# Reading substitutions in a minibinder against ACR

The target is ACR, from Pseudomonadota, possibly a single domain of the protein: MELALTADQRSEGLMYRREMAPDHGMLFDMERVAPAHFWMRNTYISLDIIFIEKNGRVATIAANTEPLSERMIGSGVPVRFVLELVAGTAAKIGLAPGDRVDHPVIAAAQ

The starting design is an 86-residue minibinder: EKPKMLNVHNLNEYPELFDFLMRFADEAIEVLVDKNLTEEEYEELFEELFERVKKEFGDEYSEEDLRIVARMMIEYIKDVIEEHNQ

Computed backbone of the complex, before any changes:
């Protein structure tokens, strides 16, 4: 699991990646609780984008996002973390809104 | 020189620009939610947003980047209005 903890890391995210292991992902700490807005510009790998509240609860999932799309993808509600996985991973592992994600970065923010 | 093109995955990393775009979108949606705009009318809305964002942020971002984010916001406005009218 890669981490996006700084502004530079969050800004780049998974852009320009041509490959990613099926069990790999990136966890973003947005630092503030607010609606999050992402797009797939310069992002070649289709992703599941999982918006996570401060307490680790999944708020919304944008599954199977379109590579290179410049359409805005928003959380719809305030969140603190974003988890990005290879597209289809959320469905494969049964991750859904309301589930809780456990991670040391999320636990430390409590 | 002007900043490089907007090469960010997380749009929240440009809060001043994004806040401006969202305020325009909220205002437009409030006025337009009960209307059935044609594609031409949405293009006019795009041109208005593009001119406003160039005036406010033209010294910070390239015109090409401002065009891209303005188009993005018009598509967002359309999506919200279409979803409301379903």
């Amino acid at each position: 699991m890669e981490l996006a903890l700084t502004a530079d890391q969050r800004s780049e995210g998974l852009m320009y990646r041509r490959e990613m292991a099926p069990d790999h992902g990136m966890l973003f700490d947005m630092e503030r609780v607010a609606p999050a807005h992402f797009w797939m510009r310069n992002t070649y790998i289709s992703l599941d984008i999982i918006f996570i509240e401060k307490n680790g609860r999944v708020a919304t999932i944008a599954a199977n996002t379109e590579p290179l799309s410049e359409r805005m993808i928003g959380s719809g509600v305030p969140v603190r973390f974003v988890l990005e996985l290879v597209a289809g991973t959320a469905a494969k592992i049964g991750l859904a809104p309301g589930d809780r994600v456990d991670h040391p970065v999320i636990a430390a923010a409590q | 020189e002007k900043p490089k093109m907007l090469n960010v995955h997380n749009l929240n990393e440009y809060p001043e620009l994004f806040d401006f775009l969202m305020r325009f979108a909220d205002e437009a949606i409030e006025v337009l939610v009960d209307k059935n705009l044609t594609e031409e009318e949405y293009e006019e809305l795009f041109e208005e947003l593009f001119e406003r964002v160039k005036k406010e942020f033209g010294d910070e971002y390239s015109e090409e980047d401002l065009r891209i984010v303005a188009r993005m916001m018009i598509e967002y406005i359309k999506d919200v209005i279409e979803e409301h009218n379903q």

The site on the target is mostly loops, including the stretches from Pro35 to Thr43 and from Glu70 to Met72, along with a helix bearing Ala7, Arg10 and Ser11. The binder meets it with a loop spanning its residues 6 to 13 and with helices 1 and 3.

All structures and binding outcomes described here come from computation, not experiment. Each candidate is made from, and compared with, the best design so far, called the reference.

## L17I

Binder Leu17, in helix 1, has no steady contact with the target. What happens when its isomer isoleucine takes over?

Result: The substitution is predicted to be neutral, and the reference stays. Ile17 also lacks a lasting contact, which probably explains the indifference, although binder Val69 loses its packing against target Trp39.

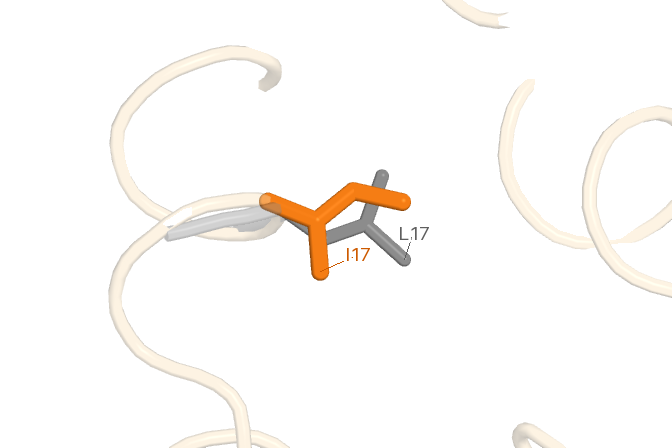
L17I, with the old side chain gray and the new one orange; target residues, blue in other close-ups, are too distant to be drawn. In every panel, a dashed line is a polar contact in that particular model; some don't hold up in repeat predictions, and the text doesn't count them.

## I68N

Binder Ile68, in helix 3, rests against target Trp39 and Glu70. How does a polar asparagine fare here?

Result: The modelled interface deteriorates, and Ile68 is kept. The candidate cannot be placed reliably on the target. Plausibly, an amide pays to shed its water beside the tryptophan ring and gets little back.

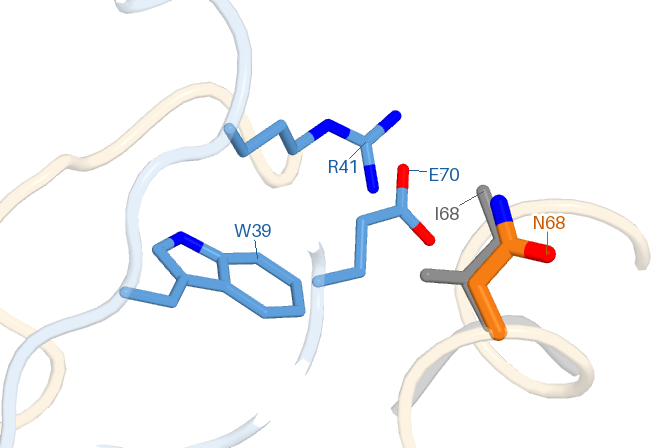
I68N beside target Trp39, Arg41 and Glu70.

## M72K

Binder Met72, in helix 3, lies against Trp39 and Met72 of the target. What does lysine, similarly long but charged, do in its place?

Result: Predicted affinity decreases, so the reference stands. No trustworthy bound structure emerges, but the likely cost is burying a charge between two hydrophobic side chains.

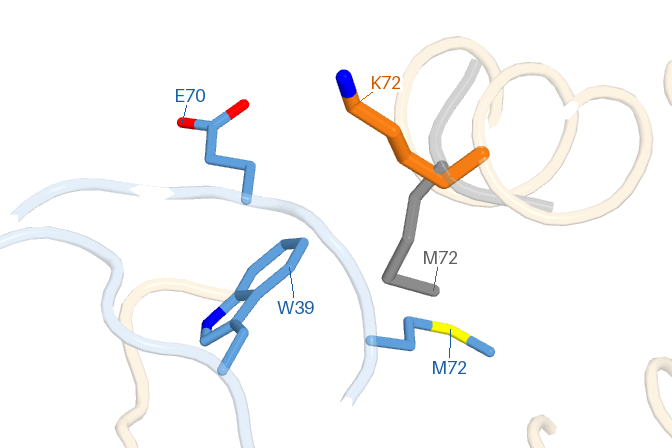
M72K with target Trp39, Glu70 and Met72.

## V8T

In the binder loop, Val8 touches target Ser11 and makes a backbone hydrogen bond to target Trp39. What follows when threonine swaps one methyl group for a hydroxyl?

Result: The modelled interface improves greatly, and this candidate becomes the reference. Thr8 keeps both contacts and adds a hydrogen bond to target Ser11, while binder His9 loses touch with target Gly13. Threonine probably suits the spot by offering the serine a polar partner while preserving valine's branched shape.

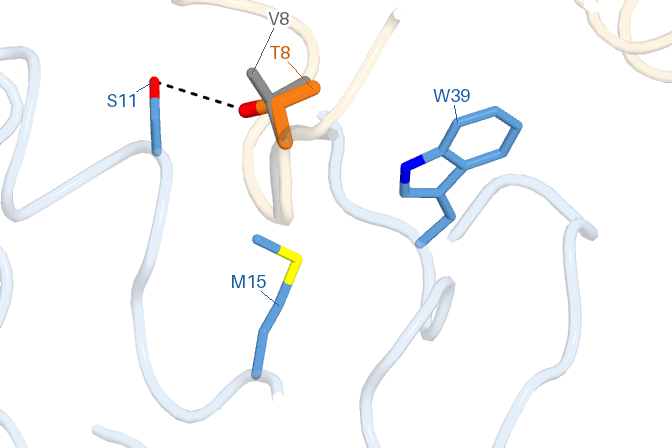
V8T with target Ser11, Met15 and Trp39.

## N12G

Binder Asn12, in the loop, contacts target Met30 and Ala36 and hydrogen-bonds to the target backbone at Pro35 and His37. What is the effect of glycine?

Result: The substitution is predicted to destabilize the complex and is dropped. Gly12 only grazes target His37, and binder Glu13 loses its packing with target Arg10. The missing hydrogen bonds and a floppier loop are both likely costs.

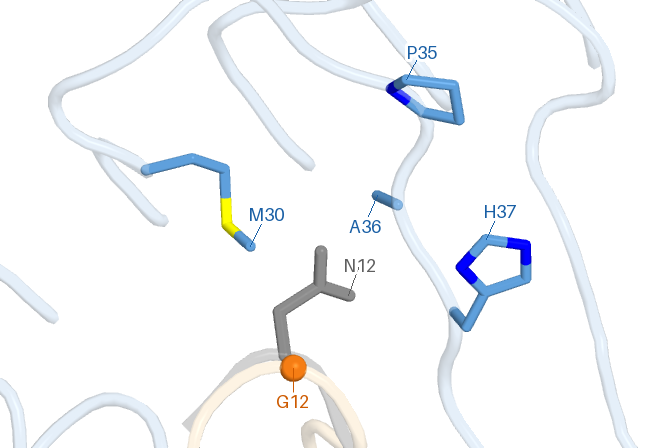
N12G with target Met30, Pro35, Ala36 and His37.

## Y76F

Binder Tyr76, in helix 3, leans on target Met72. Does it matter if phenylalanine removes the hydroxyl?

Result: Predicted affinity is about the same, and Tyr76 stays. Phe76 makes the same contact, suggesting that the ring is what meets the methionine.

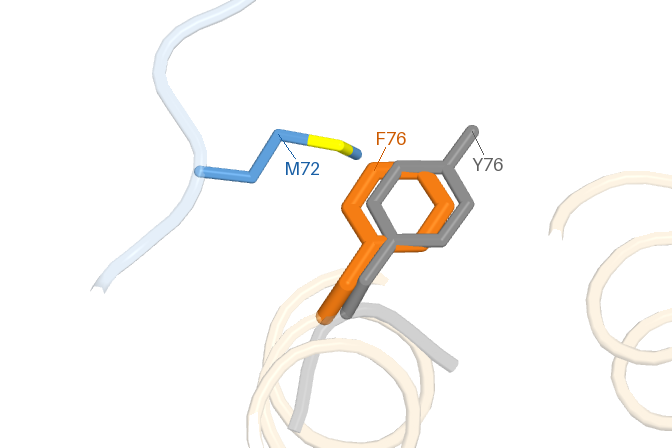
Y76F next to target Met72.

## T8H, H9F and N12Q

In the binder loop, Thr8 hydrogen-bonds to target Ser11 and Trp39. Binder His9 bonds to both backbones and to target Glu84, nestling among target Met15, Phe28 and Phe38. Binder Asn12 holds the target backbone at Pro35 and His37. What if they become histidine, phenylalanine and glutamine, respectively?

Result: The modelled interface deteriorates sharply, and the reference is retained. The binder finds no dependable position. Phenylalanine cannot reproduce histidine's side-chain hydrogen bonds, and three larger residues may crowd the loop, but the blame cannot be apportioned.

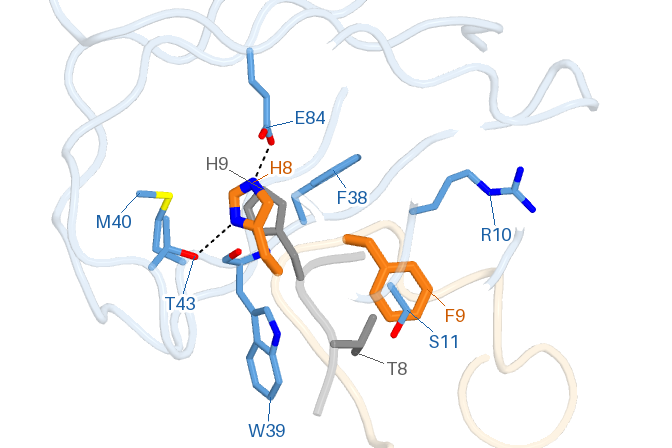
H9F and T8H amid target residues including Ser11, Phe38, Trp39 and Glu84.

## E13V

Binder Glu13, in the loop, lies along target Ala7, Arg10 and Ser11, forming a salt bridge with the arginine. How does a short, nonpolar valine compare?

Result: Predicted affinity decreases steeply, so Glu13 remains. Val13 merely brushes target Ser11, and binder Thr8 loses its hydrogen bond to that serine. Binder Asn10 and Leu11 gain contacts with target Met30 and Phe38, respectively, apparently too little to replace the salt bridge and packing.

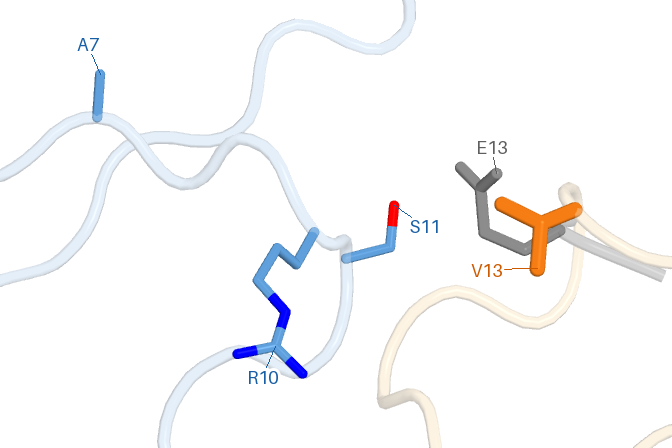
E13V facing target Ala7, Arg10 and Ser11.

## F18I

Binder Phe18, in helix 1, sits against target His37 and Met72. What comes of trading its ring for isoleucine?

Result: The substitution is predicted to stabilize the complex and enters the reference. Ile18 keeps only the His37 contact, and binder Leu11 leaves target Met72, but binder Met22 now reaches both target residues. The smaller side chain may let the helix settle with its methionine against the target.

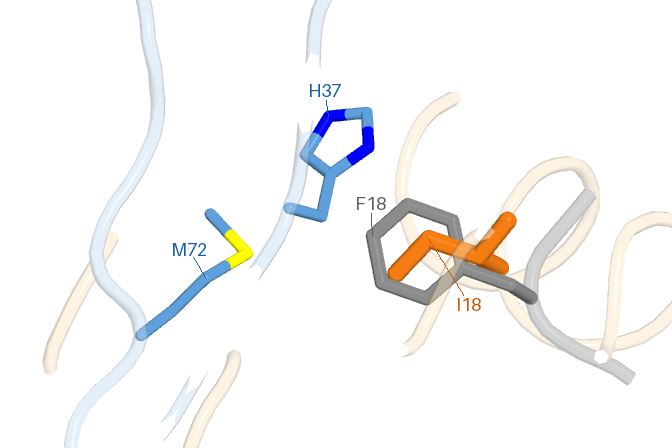
F18I with target His37 and Met72.

## N7L

In the reference, binder loop residue Asn7 only skims target Ser11, Met15, Tyr16 and Asn42. What does leucine, of similar size, do here?

Result: It is predicted to be strongly deleterious and is discarded. Leu7 makes much the same faint contacts, minus Tyr16, so these do not explain the loss. Asparagine may help shape the loop, and it does hydrogen-bond to target Asn42 in the starting model.

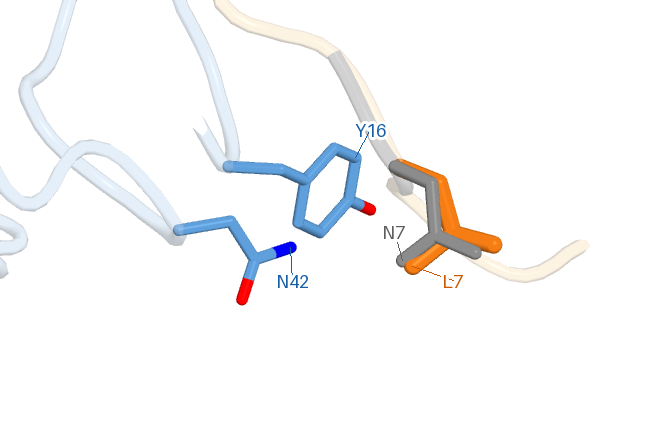
N7L near target Tyr16 and Asn42.

## L11T

Binder Leu11, in the loop, fits against target His37 and Trp39, and its backbone pairs with that of His37. How does the smaller, more polar threonine fare?

Result: The modelled interface deteriorates severely, and Leu11 stays. No credible binding arrangement is found. Threonine probably lacks the nonpolar reach to cover the two rings, which may also loosen the backbone pairing.

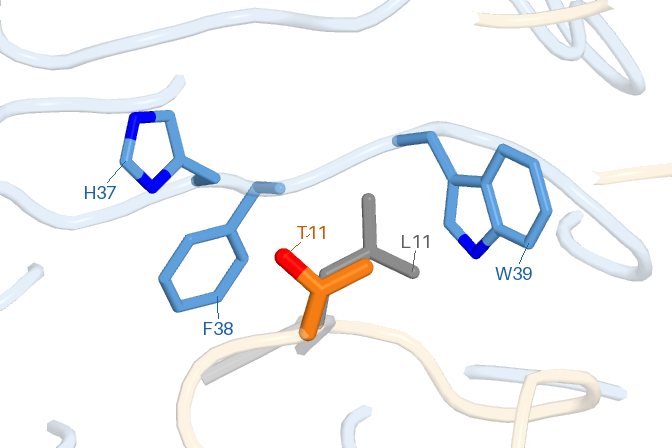
L11T with target His37, Phe38 and Trp39.

## D59K, I68V and E75D

Binder Asp59, in helix 2, has no steady target contact. In helix 3, Ile68 meets target Trp39 and Glu70, and binder Glu75 forms a salt bridge with target Arg71. What happens when the first reverses charge and the other two shorten?

Result: Predicted affinity increases, and all three substitutions join the reference. Lys59 stays off the interface, Val68 keeps both contacts, and Asp75 adds packing against target Arg71 to the salt bridge. A snugger fit at the arginine could be the reason, but no substitution is tested alone.

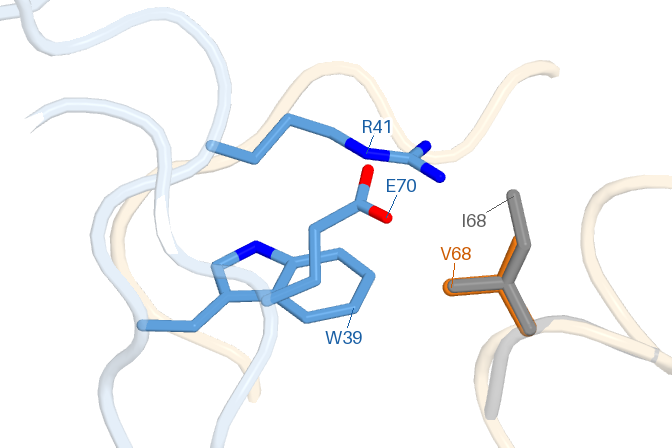
I68V with target Trp39, Arg41 and Glu70.

## E40K

Binder Glu40, in helix 2, makes no persistent contact with the target. Does reversing its charge matter?

Result: The modelled interface is essentially unchanged, as is the reference. Lys40 finds no target partner either, so its charge is probably too remote to count.

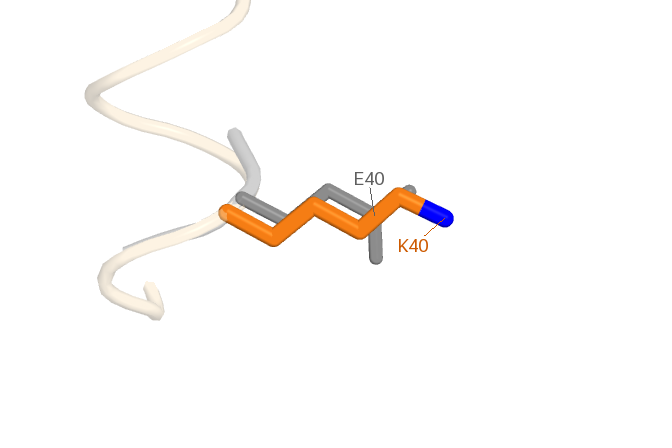
E40K, with no target residue near enough to draw.

## E13N, I18V and M72V

Binder Glu13 pairs with target Arg10 and touches target Ala7 and Ser11. Binder Ile18 meets target His37, while binder Met72 spans target Trp39, Arg71 and Met72. What if all three get shorter side chains?

Result: The combination is predicted to destabilize the complex greatly and is set aside. Asn13 bonds to the backbone of target Ala7 but has no salt bridge, Val18 still meets target His37, and Val72 hardly reaches the target. The losses at positions 13 and 72 are plausible causes, though they cannot be separated.

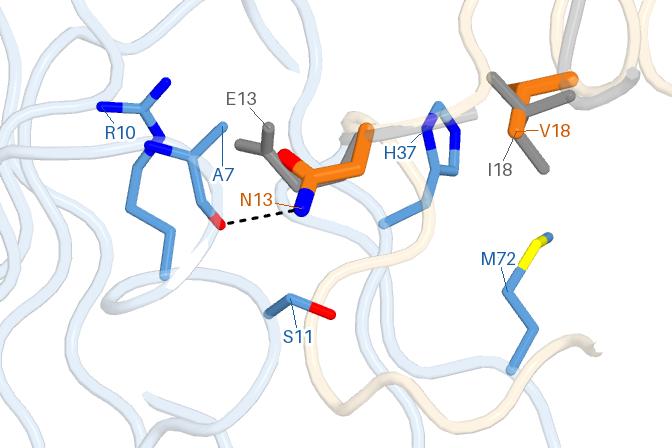
E13N and I18V with target Ala7, Arg10, Ser11, His37 and Met72.

## E56K

Binder Glu56, in helix 2, has no regular partner on the target. What does lysine change?

Result: Predicted affinity holds roughly level, and Glu56 is kept. Lys56 likewise makes no steady contact, the likely reason for so little effect.

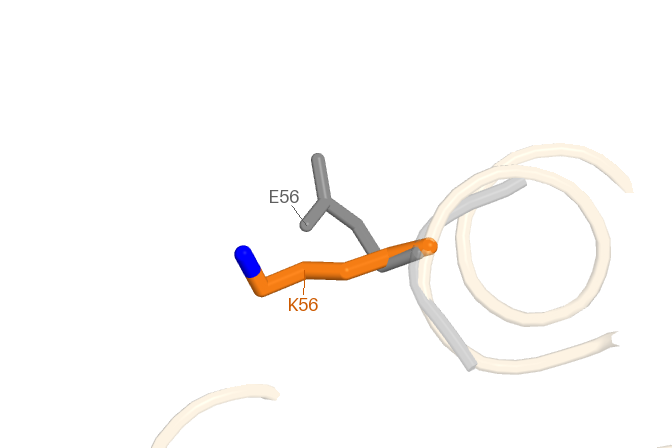
E56K, with no target residue within drawing range.

## N10F, V31K and K35E

Binder Asn10, in the loop, touches target Phe38, whereas binder Val31 in helix 1 and Lys35 in the following loop lack steady target contacts. How do an aromatic ring and two charge changes play out?

Result: Together they are predicted to be neutral, and none is carried forward. Phe10 spreads across target Arg10, Met30, Ala36 and Phe38. Binder His9 and Leu11 also gain packing, while binder Asn12 loses target Met30. More contact need not mean higher predicted affinity, and opposing effects may cancel here.

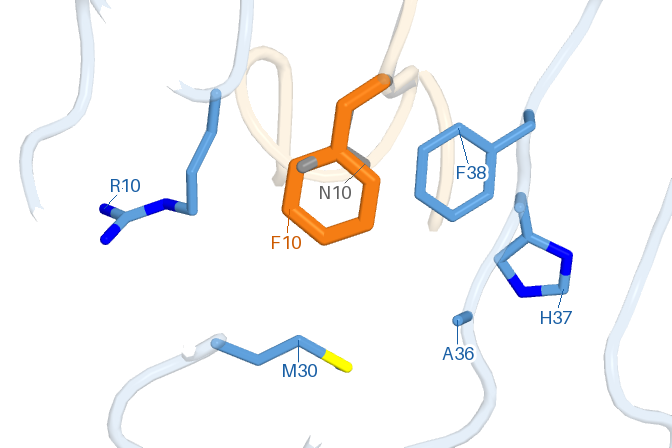
N10F with target Arg10, Met30, Ala36, His37 and Phe38.

## E13L, M72I and D79V

Binder Glu13 and Asp79 form salt bridges with target Arg10 and Arg71, respectively, and binder Met72 lies against target Trp39, Arg71 and Met72. What happens with branched, nonpolar residues at all three positions?

Result: Predicted affinity decreases by a wide margin, and the reference stands. The model yields no reliable complex. Removing both salt bridges is a likely cause, consistent with E13V, but the individual effects are unknown.

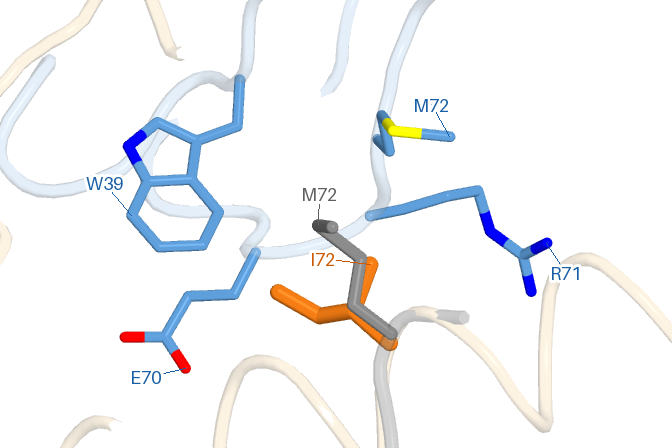
M72I with target Trp39, Glu70, Arg71 and Met72.

## V68A

Binder Val68, in helix 3, contacts target Trp39 and Glu70. What does trimming it to alanine do?

Result: The modelled interface is about as good as before, and Val68 remains. Ala68 keeps Trp39 but loses Glu70, while binder Asn10 gains target Met30. Taken with I68N, this suggests that nonpolar character matters more here than size.

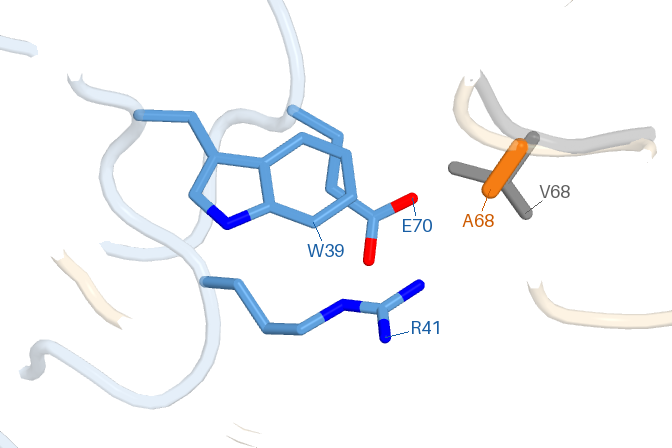
V68A beside target Trp39, Arg41 and Glu70.

## V69T

Binder Val69, in helix 3, also rests on target Trp39. How does a hydroxyl in place of a methyl fare here?

Result: The substitution is predicted to be neutral and is not adopted. Thr69 makes only a glancing contact with the tryptophan, suggesting that this packing contributes little.

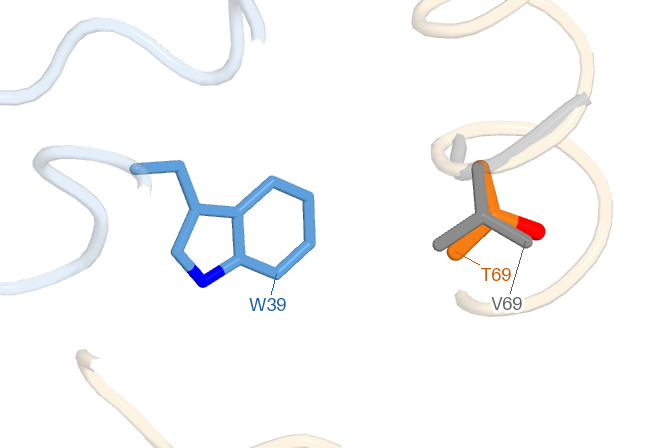
V69T next to target Trp39.

## The final design

The best design carries V8T, F18I, D59K, I68V and E75D: EKPKMLNTHNLNEYPELIDFLMRFADEAIEVLVDKNLTEEEYEELFEELFERVKKEFGKEYSEEDLRVVARMMIDYIKDVIEEHNQ

Its predicted affinity is far above that of the start, and its interface is modelled with confidence. Binder Thr8 still touches target Ser11, but their hydrogen bond is absent from this model, so that explanation of V8T remains tentative.

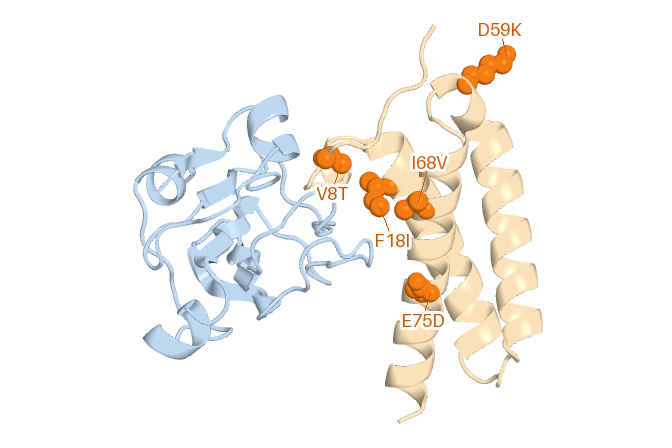
The final complex, with the target pale blue, the binder pale orange and the side chains that differ from the start as orange spheres.

## What this target wants from a binder

The predictions favor a binder loop that pairs with the target backbone at Ser11, His37 and Trp39. Along that loop they favor asparagine at 7, threonine at 8, leucine at 11 to cover the target's rings, asparagine at 12 to bond to its backbone, and glutamate at 13 to meet target Arg10. Binder His9, bonded to target Glu84, looks central, though it is never changed alone.

On the binder helices, they favor nonpolar side chains against target His37, Trp39 and Met72: isoleucine over phenylalanine at 18, with Met22 alongside, methionine at 72, and a small or medium aliphatic residue at 68. Either tyrosine or phenylalanine serves at 76, and acidic residues at 75 and 79 pair with target Arg71.

Charge reversals at binder positions 40 and 56 make little predicted difference. The predictions argue against an amide at 68, a positive charge at 72, leucine at 7, and shrinking the loop side chains at 11, 12 or 13.